# Redesigning a minibinder against Modifier of suppressor tRNAs

The target is Modifier of suppressor tRNAs.

Target sequence: MRIPKEFFLDVMFTDKLSVVEKSHEEHLCYTTSLYVFEGNTRIAILEREITDKGTNWFLKEGIYEQLKAML

Starting binder sequence: MKVSEKVRRKSGQQIYKLLKGVDTNNEEELRVAEYMKLVREAIATSSSDEEYEEKFEVIFKDFEKFIEEVKKRLQ

A model of the two together, with the target as the first chain:
């Protein structure tokens, strides 16, 4: 599911949830993943993919409206 | 671990305040990602909050200049 850039940033910098950030670079694609936890339970995975053709932001796992309400 | 959660959170809020509402292009997103990498490395390599804050100040000043350049492009 595609998400707004601002939502990705809101999650990345929130102080209301535990978020683990990991980045990975391969041929022509720089990917940043956010692993979002409530306690010990992973509740969401977000992803930013930066390529020479554009930057895209995704919700890979989790429920958008539920996560948004938790911010 | 050796850098407290409070100081890391404070740094994150400073960065977020500059990034919020700034309409970056692809090249600029790569630059942001690179600044985030520098911050993570500063956290990992510092033995104290004070050591980290010194490293962060250098990174953040450069980041401020970068954000001002982005804003000028958008004018």
């Amino acid at each position: 599911m595609r998400i707004p850039k601002e939502f990705f940033l809101d999650v990345m910098f929130t102080d209301k949830l535990s978020v683990v950030e990991k980045s990975h670079e391969e041929h022509l694609c720089y990917t940043t993943s956010l692993y979002v936890f409530e306690g010990n339970t992973r509740i969401a995975i977000l992803e930013r993919e930066i390529t020479d053709k554009g930057t895209n932001w995704f919700l890979k796992e989790g429920i958008y409206e539920q996560l948004k309400a938790m911010l | 671990m050796k850098v407290s959660e409070k100081v890391r959170r404070k740094s994150g809020q400073q960065i977020y305040k500059l990034l919020k509402g700034v309409d970056t292009n692809n090249e600029e997103e790569l630059r942001v990602a690179e600044y985030m990498k520098l911050v993570r490395e500063a956290i990992a390599t510092s033995s104290s909050d004070e050591e980290y804050e010194e490293k962060f100040e250098v990174i953040f000043k450069d980041f401020e200049k970068f954000i001002e350049e982005v804003k000028k492009r958008l004018q």

Every structure and every effect on binding described here is computed rather than measured.

## 1. Mutant N26D

Problem: Should I expect the binder swap N26D to leave predicted binding intact, or change it?

Solution: Change it, for the worse, so the starting design remains the reference, the best design so far. In binder helix 2, N26 hydrogen bonds to the backbone of target T51 and T55 and to the T55 side chain, and rests against G54. With aspartate there, the binder cannot be placed with confidence. Asparagine's amide can donate hydrogen bonds while aspartate's carboxylate only accepts them, so a lost donor is a likely cause.

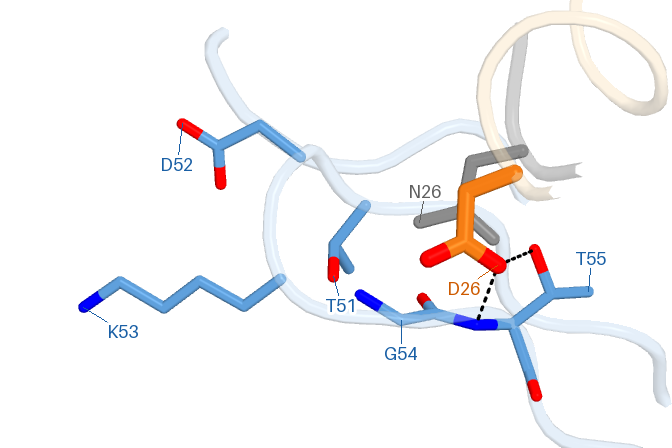
N26D beside target T51, G54 and T55, with the old side chain in gray, the new one in orange and target residues in blue. Each close-up shows one of several predicted models, with close polar atoms joined by dashes; the text follows the consensus of the predictions, so the two can differ.

## 2. Mutant T24S+L30F+A33G

Problem: Would you keep the T24S+L30F+A33G mutant or drop it?

Solution: Drop it; predicted binding suffers badly. In the reference, the binder's loop residue T24 hydrogen bonds to target K5, while L30 and A33 in helix 2 lie against target I50 and Y30, respectively. The mutant yields no reliable complex. Glycine removes a packing methyl group and may loosen the helix, but the blame cannot be assigned to any one swap.

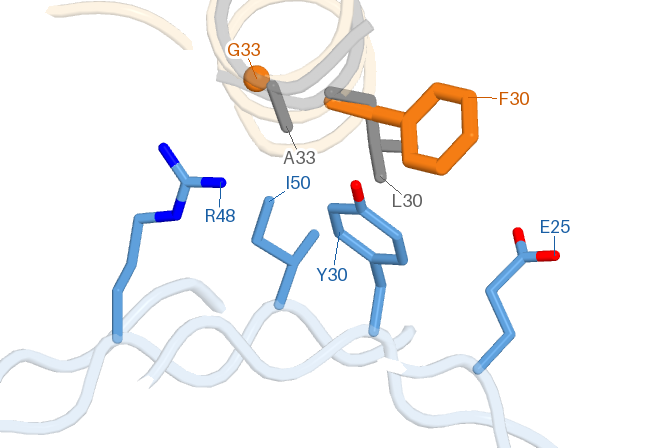
L30F and A33G with target E25, Y30, R48 and I50.

## 3. Mutant Y16F+A33M+R40Y

Problem: Does Y16F+A33M+R40Y weaken or strengthen the binder's modelled grip on the target?

Solution: It weakens the modelled grip greatly. Y16, in binder helix 1, nestles against target L9 and F13 and hydrogen bonds to D10. In helix 2, A33 meets target Y30 and R40 forms a salt bridge with target E21. The mutant removes a hydroxyl, enlarges a small side chain and erases a charge all at once. Any of these could explain why its position on the target becomes uncertain.

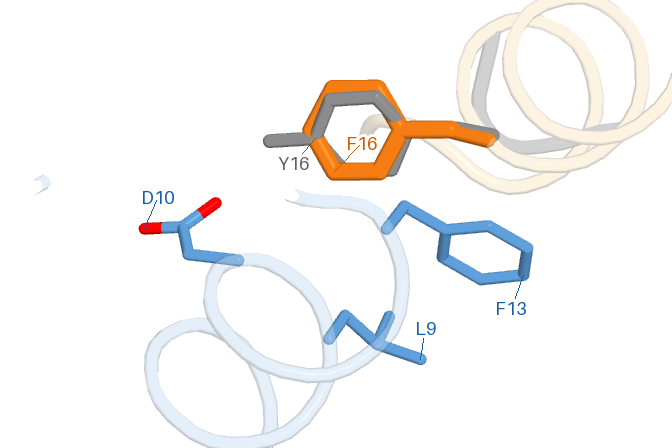
Y16F with target L9, D10 and F13, the mutant laid onto the reference's pose.

## 4. Mutant D23E

Problem: After D23E, is the binder predicted to bind more or less avidly?

Solution: Apparently neither; predicted binding looks unchanged, and the reference keeps D23. This binder loop position makes no lasting contact with the target as either aspartate or glutamate, so a longer side chain of the same charge probably has little to affect.

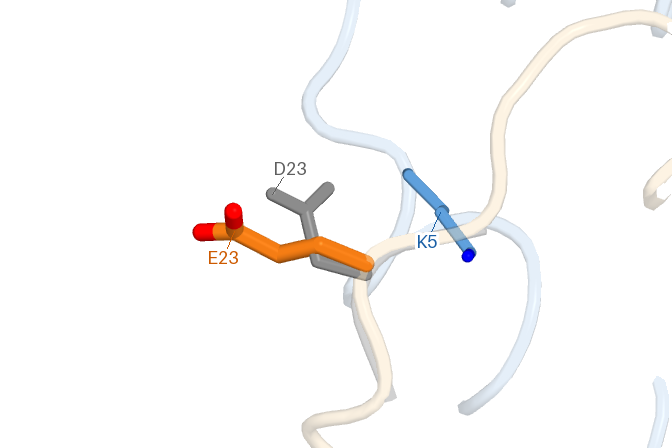
D23E with target K5.

## 5. Mutant Y16I

Problem: Should I expect Y16I to preserve binding in the prediction, or alter it?

Solution: Alter it, much for the worse. Isoleucine offers neither the ring that binder Y16 lays against target L9 and F13 nor the hydroxyl that reaches target D10, and no dependable bound arrangement emerges. Being hydrophobic does not seem to be enough at this position.

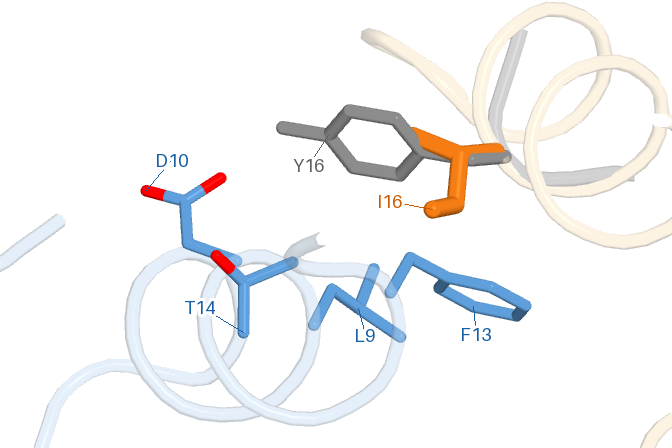
Y16I with target L9, D10, F13 and T14, the mutant superimposed on the reference's pose.

## 6. Mutant E29I

Problem: Would you keep E29I or drop it?

Solution: Drop it; computed binding falls sharply. E29, in binder helix 2, forms salt bridges with target K5 and R48 and leans on I50 and T55. Isoleucine could in principle supply packing, but it cannot pair with a positive charge. That may be why the mutant finds no convincing seat on the target.

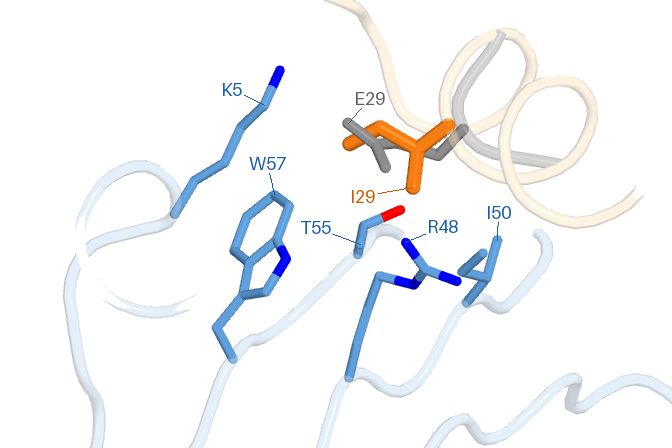
E29I among target K5, R48, I50, T55 and W57, the mutant overlaid on the reference's pose.

## 7. Mutant R9K

Problem: Could you advise me whether R9K weakens or strengthens the predicted grip?

Solution: It strengthens the predicted grip, and this mutant becomes the reference. In binder helix 1, arginine only rests against target D15. Lysine keeps that contact and adds a salt bridge to the same residue. Both side chains are positive, so the gain probably comes from geometry, with the shorter lysine placing its charge better.

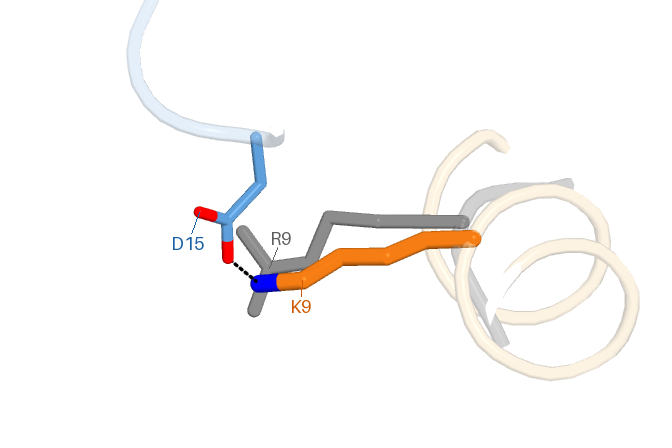
R9K beside target D15.

## 8. Mutant L30W

Problem: After L30W, does the modelled binder hold the target more or less avidly?

Solution: More avidly, the prediction suggests, so L30W joins R9K in the reference. Leucine at this helix 2 position touches target Y30 and I50. Tryptophan retains both and extends to target L28 and C29. Elsewhere, binder R40 gains a hydrogen bond to target Y30, while binder E29 loses its salt bridge to target R48. The broad indole ring appears to cover enough extra surface to make the trade worthwhile.

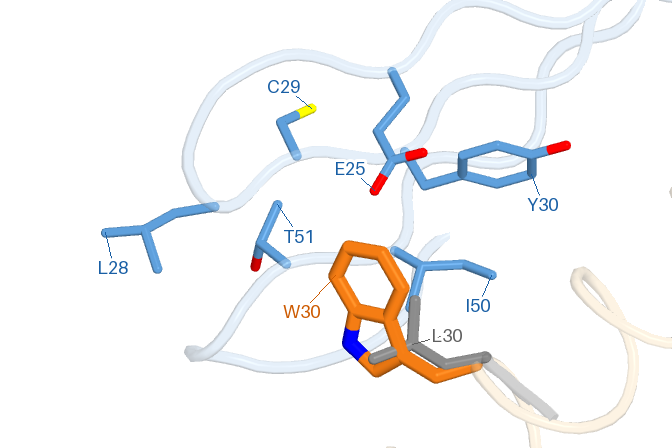
L30W with target L28, C29, Y30 and I50 and their neighbours.

## 9. Mutant Q13H+V22I+N26D

Problem: Should I expect Q13H+V22I+N26D to leave computed binding intact, or change it?

Solution: Change it, greatly for the worse. In binder helix 1, Q13 hydrogen bonds to the backbone of target F13, whereas histidine makes no stable contact. Binder loop position 22 keeps its backbone hydrogen bond to target K5. Binder D26 holds on to target G54 and T55 but loses the bond to the T51 backbone.

Elsewhere, binder W30 trades target L28 for E25, binder R40 loses its bond to target Y30, and binder E29 regains target R48. N26D is already unfavorable alone, so it probably contributes, though the other swaps may too.

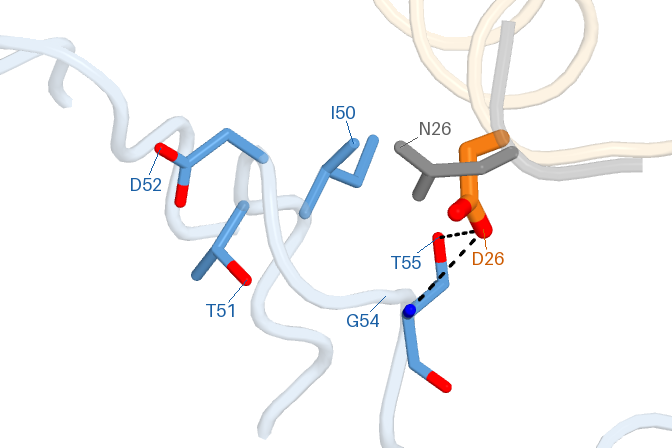
N26D with target I50, T51, D52, G54 and T55.

## 10. Mutant Y16W

Problem: Is Y16W a swap to keep or to drop?

Solution: Drop it; predicted binding suffers heavily. Tryptophan still lies against target L9 and F13, but gives up tyrosine's packing and hydrogen bond with D10. Binder E29 also slips off target I50. Taken with Y16I and the mutant containing Y16F, this suggests that the site favors a ring tipped with a hydroxyl that can reach target D10.

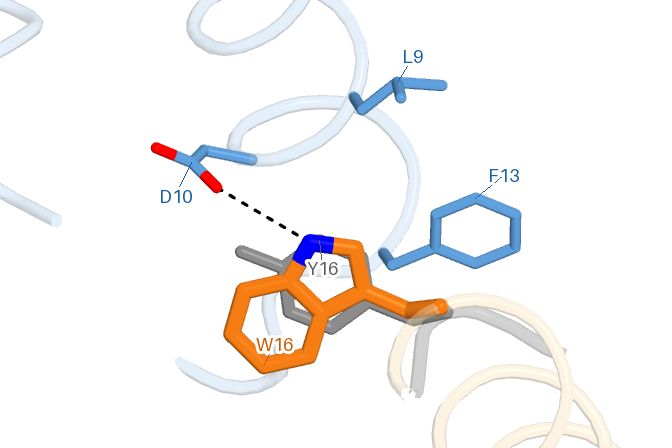
Y16W with target L9, D10 and F13.

## 11. Mutant I15V

Problem: Does I15V loosen or tighten the binder's predicted grip?

Solution: It tightens the predicted grip, and I15V is carried into the reference. Isoleucine and valine at this helix 1 position both sit against target F13. Valine is one carbon smaller, but the contacts do not explain why it fares better.

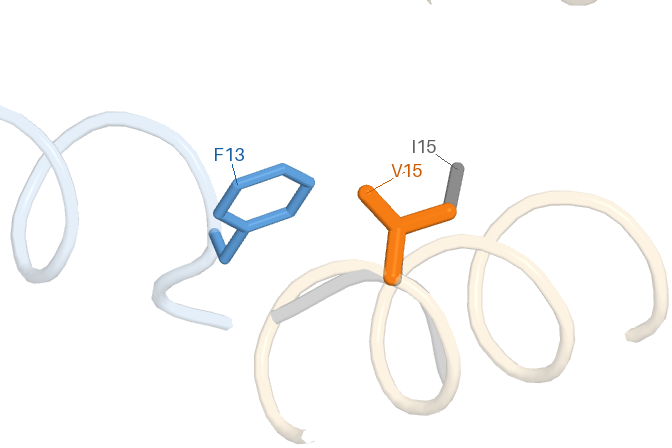
I15V beside target F13.

## 12. Mutant E29R

Problem: After E29R, is the binder expected to bind more or less avidly?

Solution: Far less avidly, by the prediction. In the current reference, binder E29 pairs with target K5 and lies against I50, T55 and W57. Arginine keeps contact with T55 and W57 and even hydrogen bonds to T55, but it leaves I50 and sets a positive charge next to K5. Replacing attraction with repulsion is probably the main cost.

The effects also spread. Binder G21 loses its backbone hydrogen bond to target E6, binder W30 leaves target T51, and binder E34 comes close to the like-charged target E25, although binder L19 gains contact with target F13.

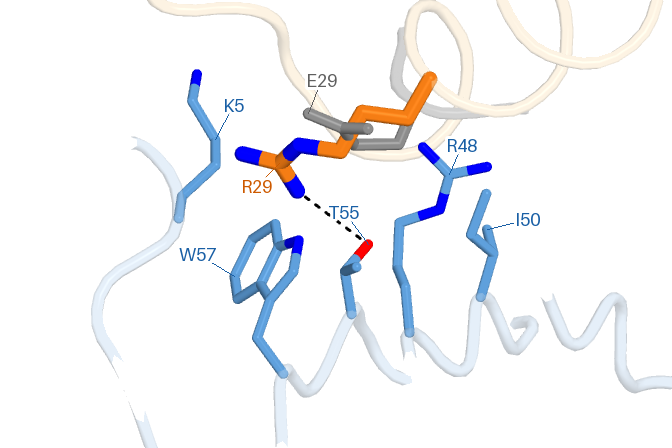
E29R among target K5, R48, I50, T55 and W57.

## 13. Mutant E34G

Problem: Should I expect E34G to leave modelled binding intact, or change it?

Solution: Leave it essentially intact, and the reference keeps E34. Neither residue at this helix 2 position engages the target steadily. Target F13 gains contact with binder L19 and loses it with binder M36, shifts that may offset each other.

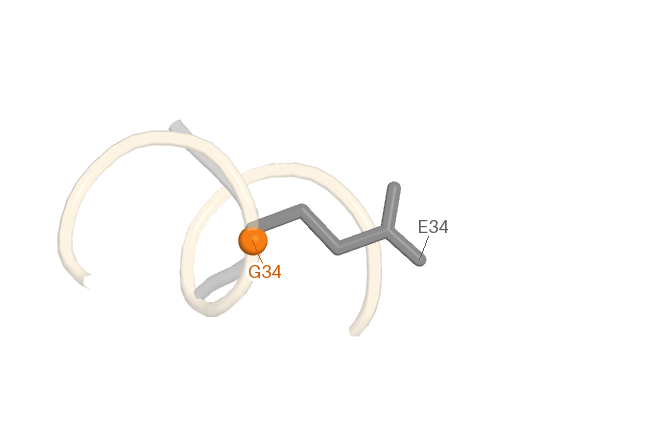
E34G, with no target residue near enough to be drawn.

## 14. Mutant M1Q+D23P+V32I

Problem: Would you keep the M1Q+D23P+V32I mutant or drop it?

Solution: Keep it; predicted binding improves, and all three swaps enter the reference. Binder position 1, at the chain's start, and position 32, in helix 2, have no persistent target contact before or after. In the loop, D23 has none either, and P23 only grazes target K5. Proline might stiffen that loop, but the contacts do not account for the gain, and no single swap can take the credit.

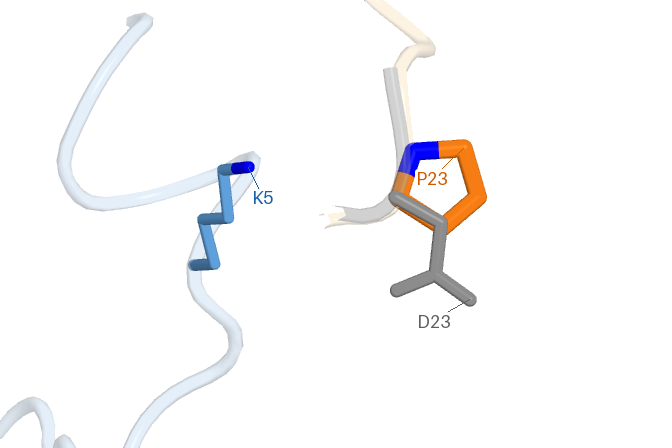
D23P with target K5.

## 15. Mutant E29R on the updated reference

Problem: With those swaps in place, does E29R weaken or strengthen the computed grip?

Solution: It again weakens the computed grip severely. Binder E29 still pairs with target K5 and touches I50, T55 and W57 in the reference, and this time the arginine mutant has no trustworthy placement at all. Together with E29I, the repeat points to a need for negative charge here.

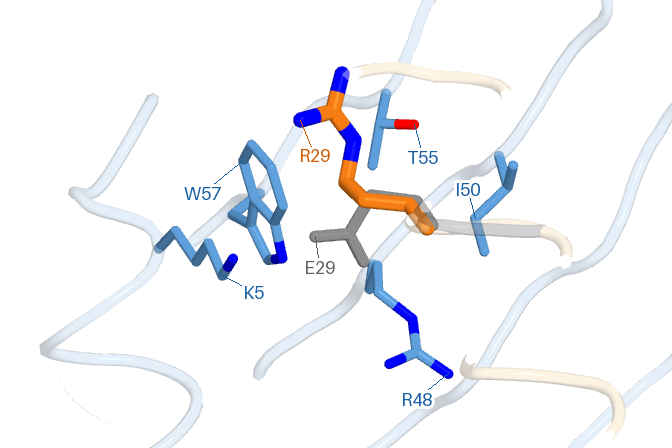
E29R with target K5, R48, I50, T55 and W57, the mutant laid onto the reference's pose.

## 16. Mutant K10R

Problem: After K10R, does the modelled binder bind more or less avidly?

Solution: Apparently neither; modelled binding looks the same, and the reference keeps K10. Unlike its helix 1 neighbour K9, this binder position has no steady partner on the target with either side chain, which probably explains the indifference.

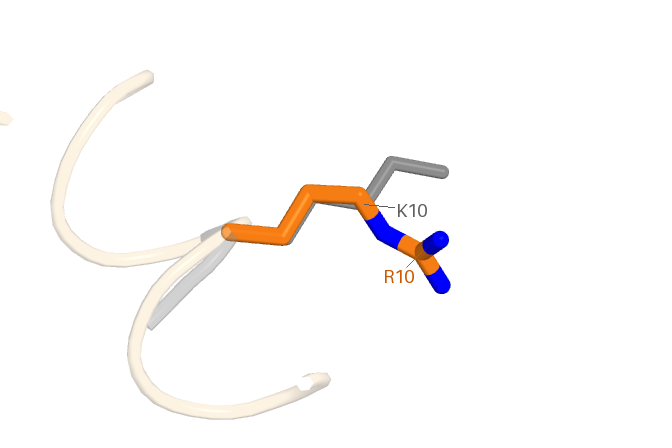
K10R, with no target residue close enough to appear.

## The final design

The best design is R9K+L30W+I15V+M1Q+D23P+V32I. Its predicted binding is far better than that of the starting design, and its interface is modelled with confidence.

Final binder sequence: QKVSEKVRKKSGQQVYKLLKGVPTNNEEEWRIAEYMKLVREAIATSSSDEEYEEKFEVIFKDFEKFIEEVKKRLQ

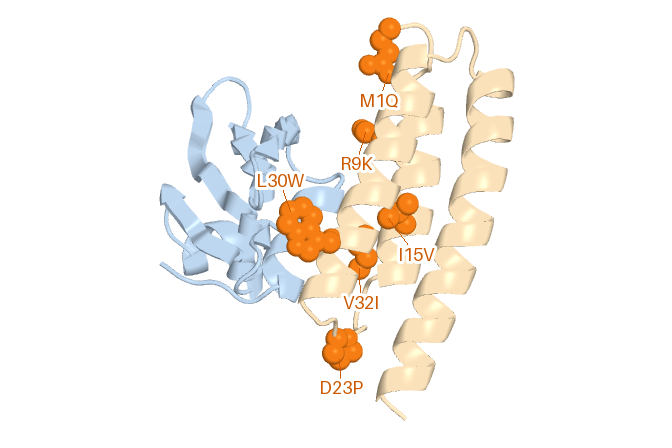
The whole final complex, with the target in pale blue, the binder in pale orange and the side chains that differ from the start as orange spheres.

## What this target wants from a binder

Along binder helix 1, the predictions favor tyrosine at 16, which covers target L9 and F13 and hydrogen bonds to D10. They prefer valine to isoleucine at 15, against target F13, and lysine to arginine at 9, although the salt bridge to target D15 is not among the final contacts. Binder Q13 bonds to the backbone of target F13, while binder L19 and M36 add packing on target L9 and F13, respectively.

In the binder loop, the backbones of G21 and V22 and the side chain of T24 hydrogen bond to target E6 and K5. Along binder helix 2, the predictions favor asparagine at 26 for the backbone of target T51 and T55, glutamate at 29 for target K5, and tryptophan at 30 to span target L28, C29, Y30, I50 and T51. The final design also keeps a small A33 against target Y30, and positive K37 and R40 opposite target E25 and E21, though none of these three is tested alone.

The swaps to avoid, according to the predictions, are those that remove the tyrosine at binder position 16, turn the amide at 26 into an acid, or put a hydrophobic or positive side chain at 29. Single swaps at positions without steady target contact make little predicted difference here, yet one combined change at such positions helps, so they remain worth exploring once the main contacts are secure.